# Tuning an antibody against a Streptomyces CdiI domain

An arginine near the target's N terminus sits among aromatic and acidic side chains from both chains of an antibody Fv. The target is a CdiI immunity protein domain-containing protein from Streptomyces, and the site around that arginine is mostly helical.

Target sequence: MARIEHFRNFFRVHLDLERGYENTGELRPTLLSFSDSYVKLIREGFEQIMADDAFGPDEYERLTDIEFPDRETLHTYLRDMYDYLFNGAPEQPMPPGY

Starting Fv: VH: QVQLVQSGAEVKKPGASVKVSCKASGYTFSIYFINWVRQAPGQGLEWMGWILPSAGLSDYAQKVQGRVTMTADTSTSTAYMDLRSLRSDDTAVYYCAREDLSLTISGMHVWGQGTTVTVSS VL: DIVMTQTPLSLSVTPGQPASISCKSSQSLLYNGDYTYLYWYLQKPGQPPQLLIYEVSNRFSGVPDRFSGSGSGTDFTLKISRVEAEDVGIYYCMQDIEDPYTFGQGTKVEIK

This is the structural model for those sequences.
């Protein structure tokens, strides 16, 4: 499996419209139950996309089926998700329409 | 600007070792994969392996397995490729290249200038 | 290992004329019905390779629109609609769907 596919699959499986938000609060414990190398790959992938000015709503929707109105709203959400997953923020952020 | 700058040319004898450096600038070094690719004179490109600097994880092409070590020093933003037990067919230009996980672009879009390694008796 | 086969291996083109390069992989580069992991690189004389096309058909930043990529599964094509002097070099297809990453043999493009 291509290395980027592990990161793409994180979005498809854990953050998609149908499954990602059914049990809020369980995503961080679930992620941290995987191997240290997988967790580091997901962390580093998030850091890359948060720094990527070209990463926008169309790319995100392709993986998750979730529409964001603009790049700024998406990147705010990604930064909040990063803080939830990796920096101890207490609540999982919700995408638009929740 | 994002750059990879490699160490200078090397001339070695069979059985020796070579260590090529690849210094990164303009980005957060620790979070991007560095691939090593070589090109023998008049030949195509051959992938040698990769390193993820933050994790110290690496993997090598089977052809060089056991003879190569890829390392990184995050304090100097420098990746290294150490190839041991050199043979004449290791004569090549060695490139480092950054691979992205950014989801908007994939592939190796930042390359070092190359390091010529000549192995001759 | 995935074998990447390019044709032709050499191409001599009159300036302003089109060029087409074929790349065939020994197995599908389509992952999970979604992304296809096929890339095109250009190595100009005396330079490192540079990315032209990623994931079959996406032009990398700064690549002129006379370059286009197409194909699916195992069959891929790079087209140059009007070859210019600056396009001289060796073109490589590459896959990264699995390790080891593998390249085609290269297609040398020259102006005649």
């Amino acid at each position: 499996m291509a290395r980027i596919e592990h990161f793409r699959n994180f979005f498809r499986v854990h953050l998609d419209l149908e499954r990602g938000y059914e049990n809020t609060g369980e995503l961080r414990p679930t992620l941290l139950s995987f191997s240290d190398s997988y967790v580091k790959l997901i962390r580093e992938g998030f850091e890359q996309i948060m720094a990527d000015d070209a990463f926008g709503p169309d790319e995100y929707e392709r993986l998750t089926d979730i529409e964001f109105p603009d790049r700024e709203t998406l990147h705010t959400y990604l930064r909040d998700m990063y803080d939830y997953l990796f920096n101890g923020a207490p609540e999982q952020p919700m995408p638009p329409g929740y | 600007q994002v750059q990879l700058v490699q160490s200078g040319a090397e001339v070695k004898k069979p059985g020796a070792s070579v260590k090529v450096s690849c210094k990164a600038s303009g980005y957060t070094f620790s979070i991007y994969f560095i691939n090593w690719v070589r090109q023998a004179p008049g030949q195509g490109l051959e992938w040698m392996g990769w390193i993820l600097p933050s994790a110290g994880l690496s993997d090598y092409a089977q052809k060089v397995q056991g003879r190569v070590t890829m390392t990184a020093d995050t304090s100097t933003s420098t990746a290294y490729m150490d190839l041991r037990s050199l043979r004449s067919d290791d004569t090549a230009v060695y490139y480092c290249a950054r691979e992205d996980l950014s989801l908007t672009i994939s592939g190796m879009h930042v390359w070092g200038q190359g390091t010529t390694v000549t192995v001759s008796s | 290992d995935i074998v990447m086969t390019q044709t032709p291996l050499s191409l001599s083109v009159t300036p302003g004329q089109p060029a087409s390069i074929s790349c065939k992989s020994s197995q599908s580069l389509l992952y999970n019905g979604d992304y296809t992991y096929l890339y095109w690189y250009l190595q100009k004389p005396g330079q490192p390779p540079q990315l032209l096309i990623y994931e079959v058909s996406n032009r990398f930043s700064g690549v002129p629109d006379r370059f286009s990529g197409s194909g699916s599964g195992t069959d891929f094509t790079l087209k140059i609609s009007r070859v210019e002097a600056e396009d001289v070099g060796i073109y490589y297809c590459m896959q990264d769907i699995e390790d080891p990453y593998t390249f085609g043999q290269g297609t040398k493009v020259e102006i005649k």

Every complex here is modeled, and every binding outcome is a prediction rather than a measurement. The prefixes H: and L: mark the antibody's heavy and light chains, and unprefixed residues belong to the target. Numbering is sequential along each chain.

That arginine, Arg3, initially forms salt bridges with H:Glu99 and L:Asp99. Nearby, the heavy chain's third binding loop, CDR-H3, lays H:Leu103 on a hydrophobic patch, while CDR-L1 meets Glu5, Arg8, Arg12 and Arg62. Each variant is built on the current lead, the best design so far, and compared with it.

Variant 1. H:Ile31Arg with H:Leu101Ser leaves predicted binding about the same. The original side chains rest against the helix bearing Gln48, and H:Leu101 also reaches Arg3 and Ile4. The new pose is too uncertain to explain why polar replacements are tolerated, and neither is kept.

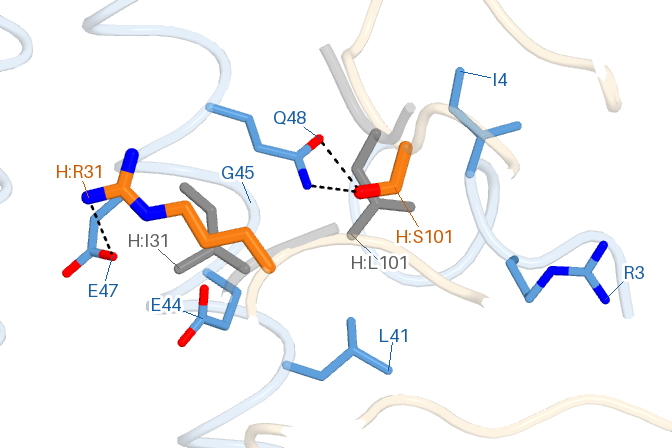
H:Ile31Arg and H:Leu101Ser near Arg3, Glu44 and Gln48, with old side chains gray, new ones orange and target residues blue. These views use one predicted model apiece and draw its polar contacts as dashes; the text follows the consensus of the predictions, so the two can differ.

Variant 2. H:Asp100Gln and L:Ile97Leu are predicted to make little difference to binding. Position H:100 stays peripheral, and L:97 bonds to the target through its backbone, which either side chain allows. Added backbone bonds to Met1 and Arg8 may offset lost salt bridges to Arg3 and Arg62. The starting design remains the current lead.

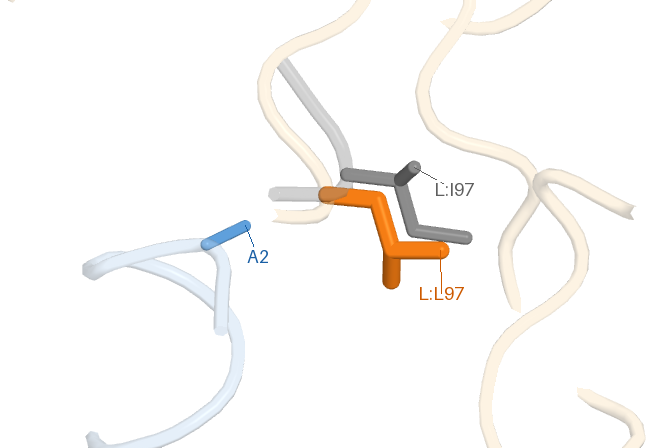
L:Ile97Leu beside Ala2.

Variant 3. Combining H:Asn35Tyr and H:Glu99His is predicted to diminish binding. H:Asn35 only grazes Arg3, whereas H:Glu99 pairs with its charge. No reliable pose emerges, but removing an acid and adding bulk beside this arginine could both hurt.

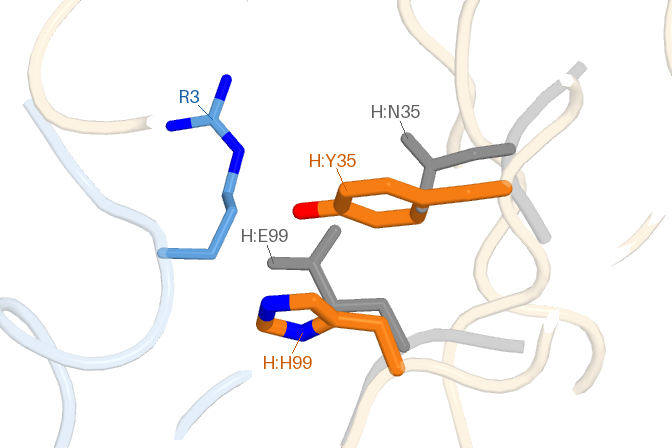
H:Glu99His and H:Asn35Tyr around Arg3.

Variant 4. Together, H:Ile31Asn, L:Tyr37Trp and L:Ile97Val are predicted to diminish binding. L:Tyr37 lies against Ala2, Ile4 and Glu5 and hydrogen bonds to Glu5 and Arg8. Tryptophan is larger and lacks the hydroxyl, a plausible cost, though three substitutions and an uncertain pose leave the cause open.

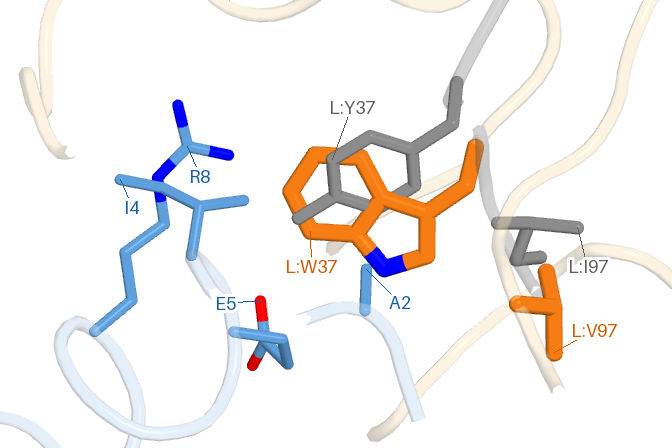
L:Tyr37Trp and L:Ile97Val with Ala2, Ile4, Glu5 and Arg8.

Variant 5. L:Tyr35Glu plus L:Ile97Val is predicted to diminish binding. The tyrosine rests on Arg8, Arg62 and Leu63. An acid might seem a natural partner for arginines, but their flat heads and long stems also suit aromatic rings. The glutamate's own contacts cannot be placed reliably.

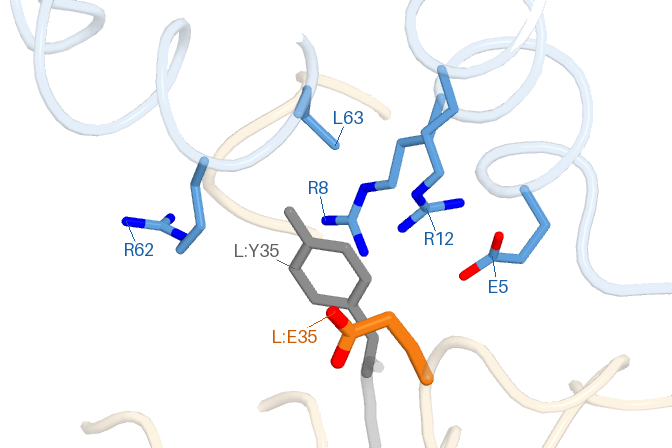
L:Tyr35Glu among Arg8, Arg12, Arg62 and Leu63.

Variant 6. Pairing H:Leu52Lys with L:Tyr35Gln is predicted to diminish binding. H:Leu52 touches Glu44, so lysine could in principle find a salt bridge, but the model is too unsettled to show one. Neutral glutamine at L:35 suggests the difficulty may be the missing ring more than the charge.

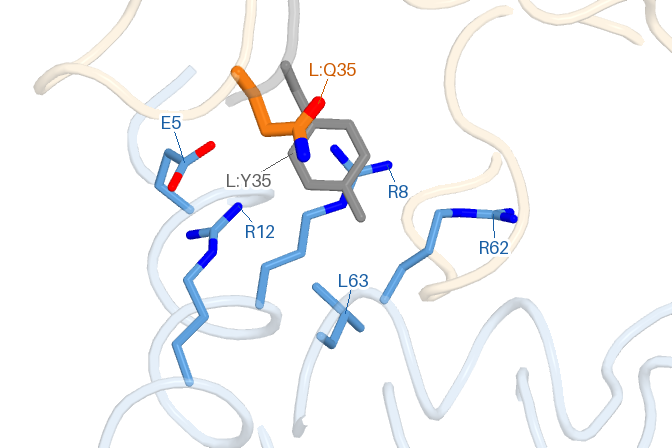
L:Tyr35Gln near Arg8, Arg62 and Leu63.

Variant 7. The trio H:Ser54Thr, H:Ser102Gly and L:Tyr37Phe is predicted to diminish binding. In the current lead, H:Ser54 hydrogen bonds to Glu44, and the H:Ser102 backbone to Gln48. The new arrangement is unclear, but phenylalanine lacks the hydroxyl for bonding to Glu5 and Arg8, which makes it a suspect.

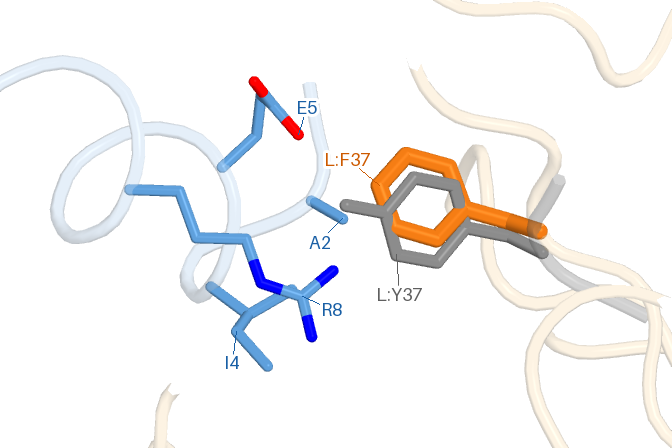
L:Tyr37Phe beside Ala2, Ile4, Glu5 and Arg8.

Variant 8. H:Leu103Met and L:Tyr35Ser are predicted to diminish binding. H:Leu103 nestles among Ile4, Phe7, Arg8, Phe11, Ile49 and Phe55. Flexible methionine may fit less well than branched leucine, but there is no trustworthy pose, and losing the L:35 ring could be enough by itself.

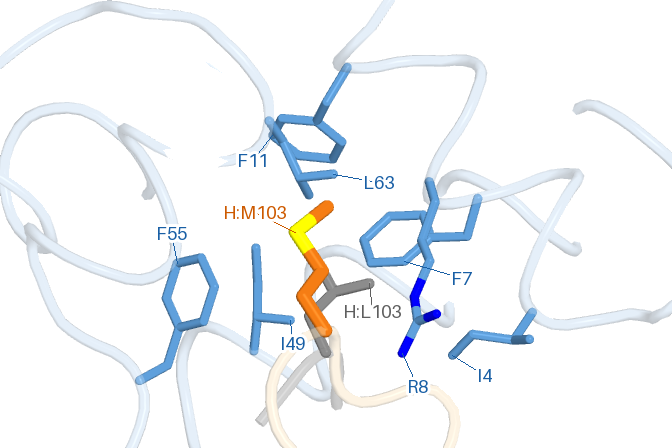
H:Leu103Met among Phe7, Phe11, Ile49 and Phe55.

Variant 9. H:Ser102Gly with L:Tyr31Val is predicted to boost binding. Glycine keeps the backbone bond to Gln48 but leaves Asp52, and valine keeps Glu5 but leaves Met1. The smaller side chains may let neighbors settle: L:Asn32 now hydrogen bonds to Glu5, the H:Leu103 backbone bonds to Arg8, and H:Phe33 reaches Leu41. Both substitutions enter the current lead.

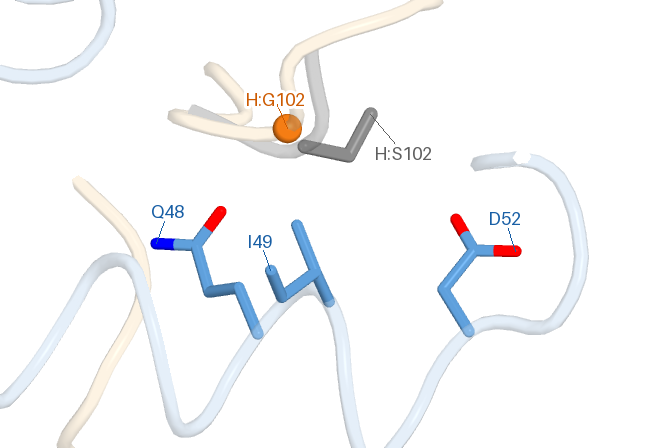
H:Ser102Gly near Gln48, Ile49 and Asp52.

Variant 10. Introducing H:Leu101Thr and L:Glu55Trp is predicted to diminish binding. Threonine gives up leucine's packing against Arg3 and Leu41 and its backbone bond to Gln48. Tryptophan merely brushes Arg8, where glutamate forms a salt bridge. Either loss could matter.

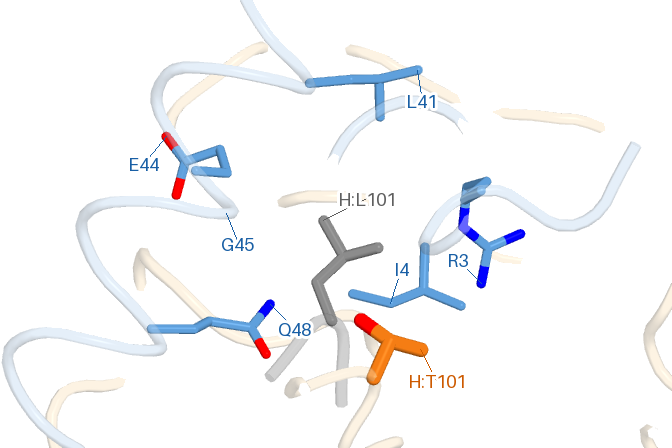
H:Leu101Thr with Arg3, Leu41 and Gln48.

Variant 11. H:Ile31Asn alongside L:Tyr35Glu is predicted to diminish binding sharply. Polar side chains replace the isoleucine lying on Glu44, Glu47 and Gln48 and the ring lying on Arg8, Arg62 and Leu63. Lost packing is a likely reason, although the resulting geometry is unresolved.

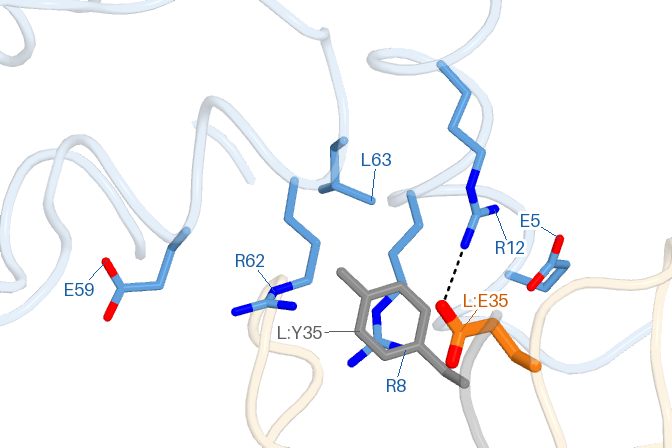
L:Tyr35Glu near Arg8, Glu59, Arg62 and Leu63.

Variant 12. H:Phe33Tyr and the reversion H:Gly102Ser are predicted to boost binding. Tyrosine stays on Arg3 but loses Leu41, serine touches its surroundings only lightly, and backbone bonds to Gln48 and Arg8 disappear. These contacts do not explain the gain. The pair is carried forward along with L:Val31.

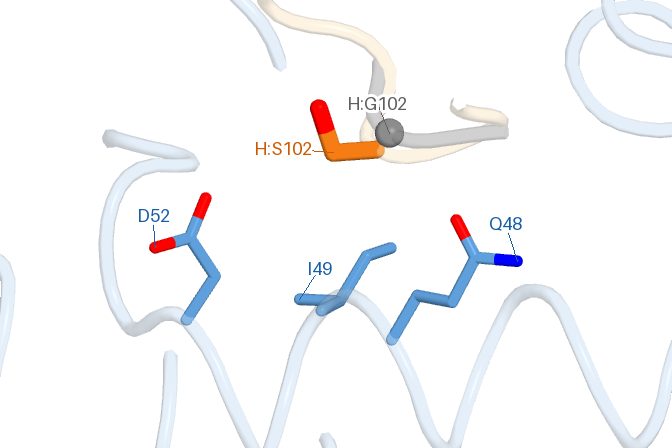
H:Gly102Ser beside Gln48, Ile49 and Asp52.

Variant 13. Making H:Ile31Val and L:Val31Trp is predicted to diminish binding greatly. The shorter H:Val31 loses Glu47. L:Trp31 reaches Met1 and hydrogen bonds to Glu5, while L:Asn32 loses its own bond there. With contacts also gained at Arg3, the size of the drop is hard to account for.

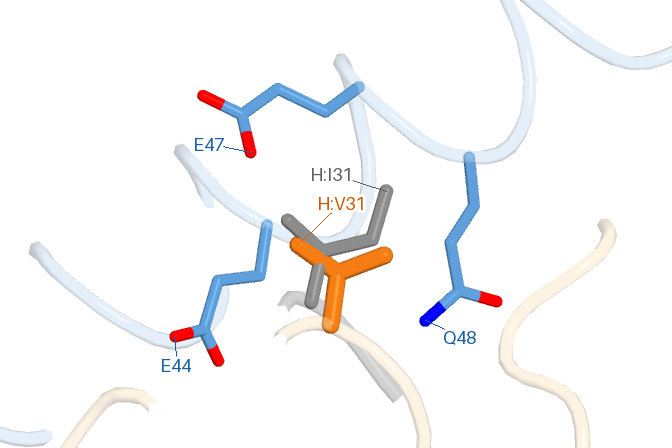
H:Ile31Val near Glu44, Glu47 and Gln48.

Variant 14. H:Tyr33Phe plus L:Tyr35Arg is predicted to diminish binding severely. The first undoes a recent substitution beside Arg3. The second removes a tyrosine that now also hydrogen bonds to Arg62, and brings positive charge toward the target's arginines. Repulsion is plausible, though no dependable pose confirms it.

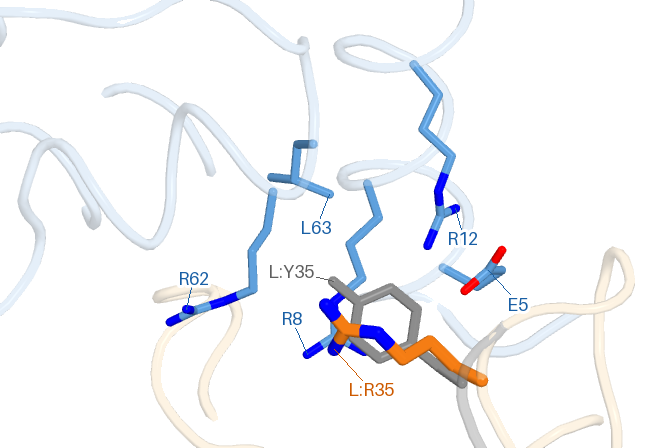
L:Tyr35Arg among Arg8, Arg12 and Arg62.

Variant 15. H:Tyr32Leu and H:Ser106Arg are predicted to diminish binding by a wide margin. Leucine loses tyrosine's contact with Gln48, while arginine touches Ile4 just as serine does. Packing against Lys40, Glu44 and Glu47 also goes, perhaps because the heavy chain shifts along that helix.

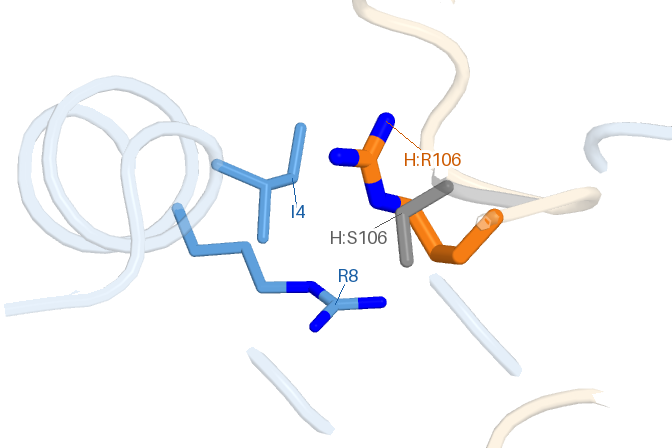
H:Ser106Arg beside Ile4 and Arg8.

Variant 16. Together, H:Ile31Val, H:Tyr32Gln and L:Val31Trp are predicted to boost binding. H:Val31 retains only Glu44, H:Gln32 makes no lasting target contact, and L:Trp31 again engages Met1 and Glu5. Only H:Tyr32Gln separates this from variant 13, so it turns the result around in this setting. Its effect seems indirect, as H:Leu52 moves from Glu44 to Leu41 and the H:Ala55 backbone bonds to Ser37. Releasing Gln48 may not be the whole story, since leucine at H:32 does that too. All three substitutions join the current lead.

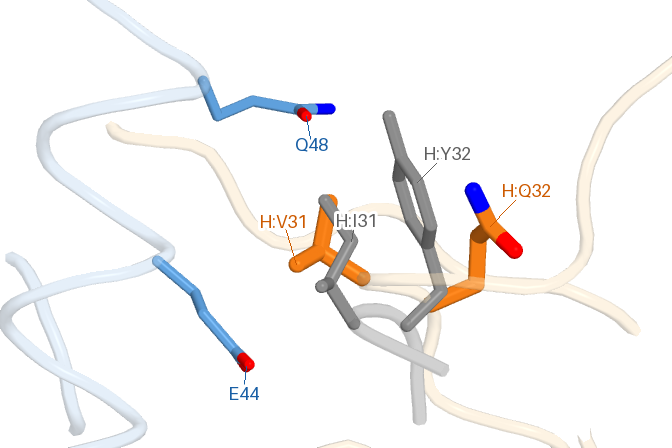
H:Ile31Val and H:Tyr32Gln near Glu44 and Gln48, with the old binder laid onto the new pose.

Variant 17. H:Ser106Asn with L:Asp96Leu is predicted to diminish binding steeply. L:Asp96 holds Ala2 through packing and a backbone bond and forms a salt bridge with Arg3, whereas leucine only skims Ala2. Asparagine also loosens the contact with Ile4. New hydrogen bonds to Arg3 and Gln48 elsewhere apparently cannot compensate.

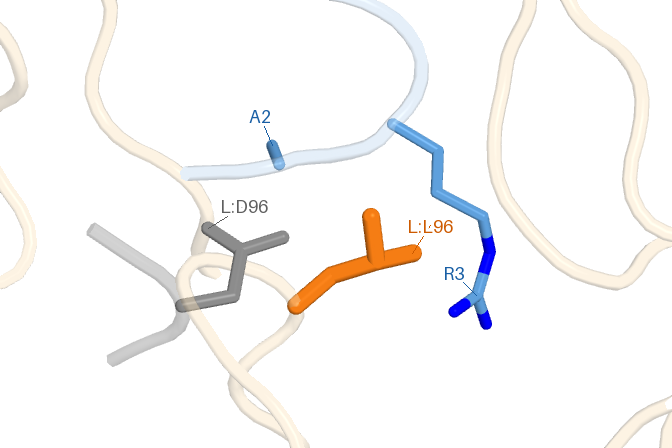
L:Asp96Leu beside Ala2 and Arg3.

The best design overall is variant 16, which differs from the start by H:Ile31Val, H:Tyr32Gln, H:Phe33Tyr and L:Tyr31Trp. It is predicted to bind far better than the starting Fv, with moderate confidence in the modeled interface.

Final Fv: VH: QVQLVQSGAEVKKPGASVKVSCKASGYTFSVQYINWVRQAPGQGLEWMGWILPSAGLSDYAQKVQGRVTMTADTSTSTAYMDLRSLRSDDTAVYYCAREDLSLTISGMHVWGQGTTVTVSS VL: DIVMTQTPLSLSVTPGQPASISCKSSQSLLWNGDYTYLYWYLQKPGQPPQLLIYEVSNRFSGVPDRFSGSGSGTDFTLKISRVEAEDVGIYYCMQDIEDPYTFGQGTKVEIK

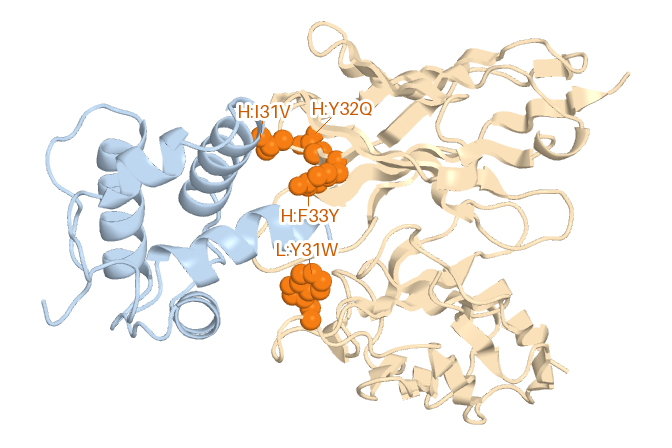
The final complex, with the target pale blue, the binder pale orange and side chains that differ from the start as orange spheres.

What does this target want from a binder? Around Arg3, the predictions favor acids at H:99 and L:96, with the rings of H:Tyr33, H:Trp50 and L:Tyr101 alongside. They favor keeping leucine at H:103 on the patch formed by Phe7, Phe11, Ile49 and Phe55. Around Arg8, they favor a tyrosine ring at L:35, a tyrosine hydroxyl at L:37 and an acid at L:55, while L:Asp34 pairs with Arg12 and Arg62.

The substitutions to avoid appear to be those that remove acids facing Arg3 or Arg8, or replace L:Tyr35 or L:Tyr37, although each is tested only alongside others. There is more freedom at H:31, H:32 and L:31, where the predictions favor valine, glutamine and tryptophan as a set: the same valine and tryptophan fare poorly while H:32 remains tyrosine.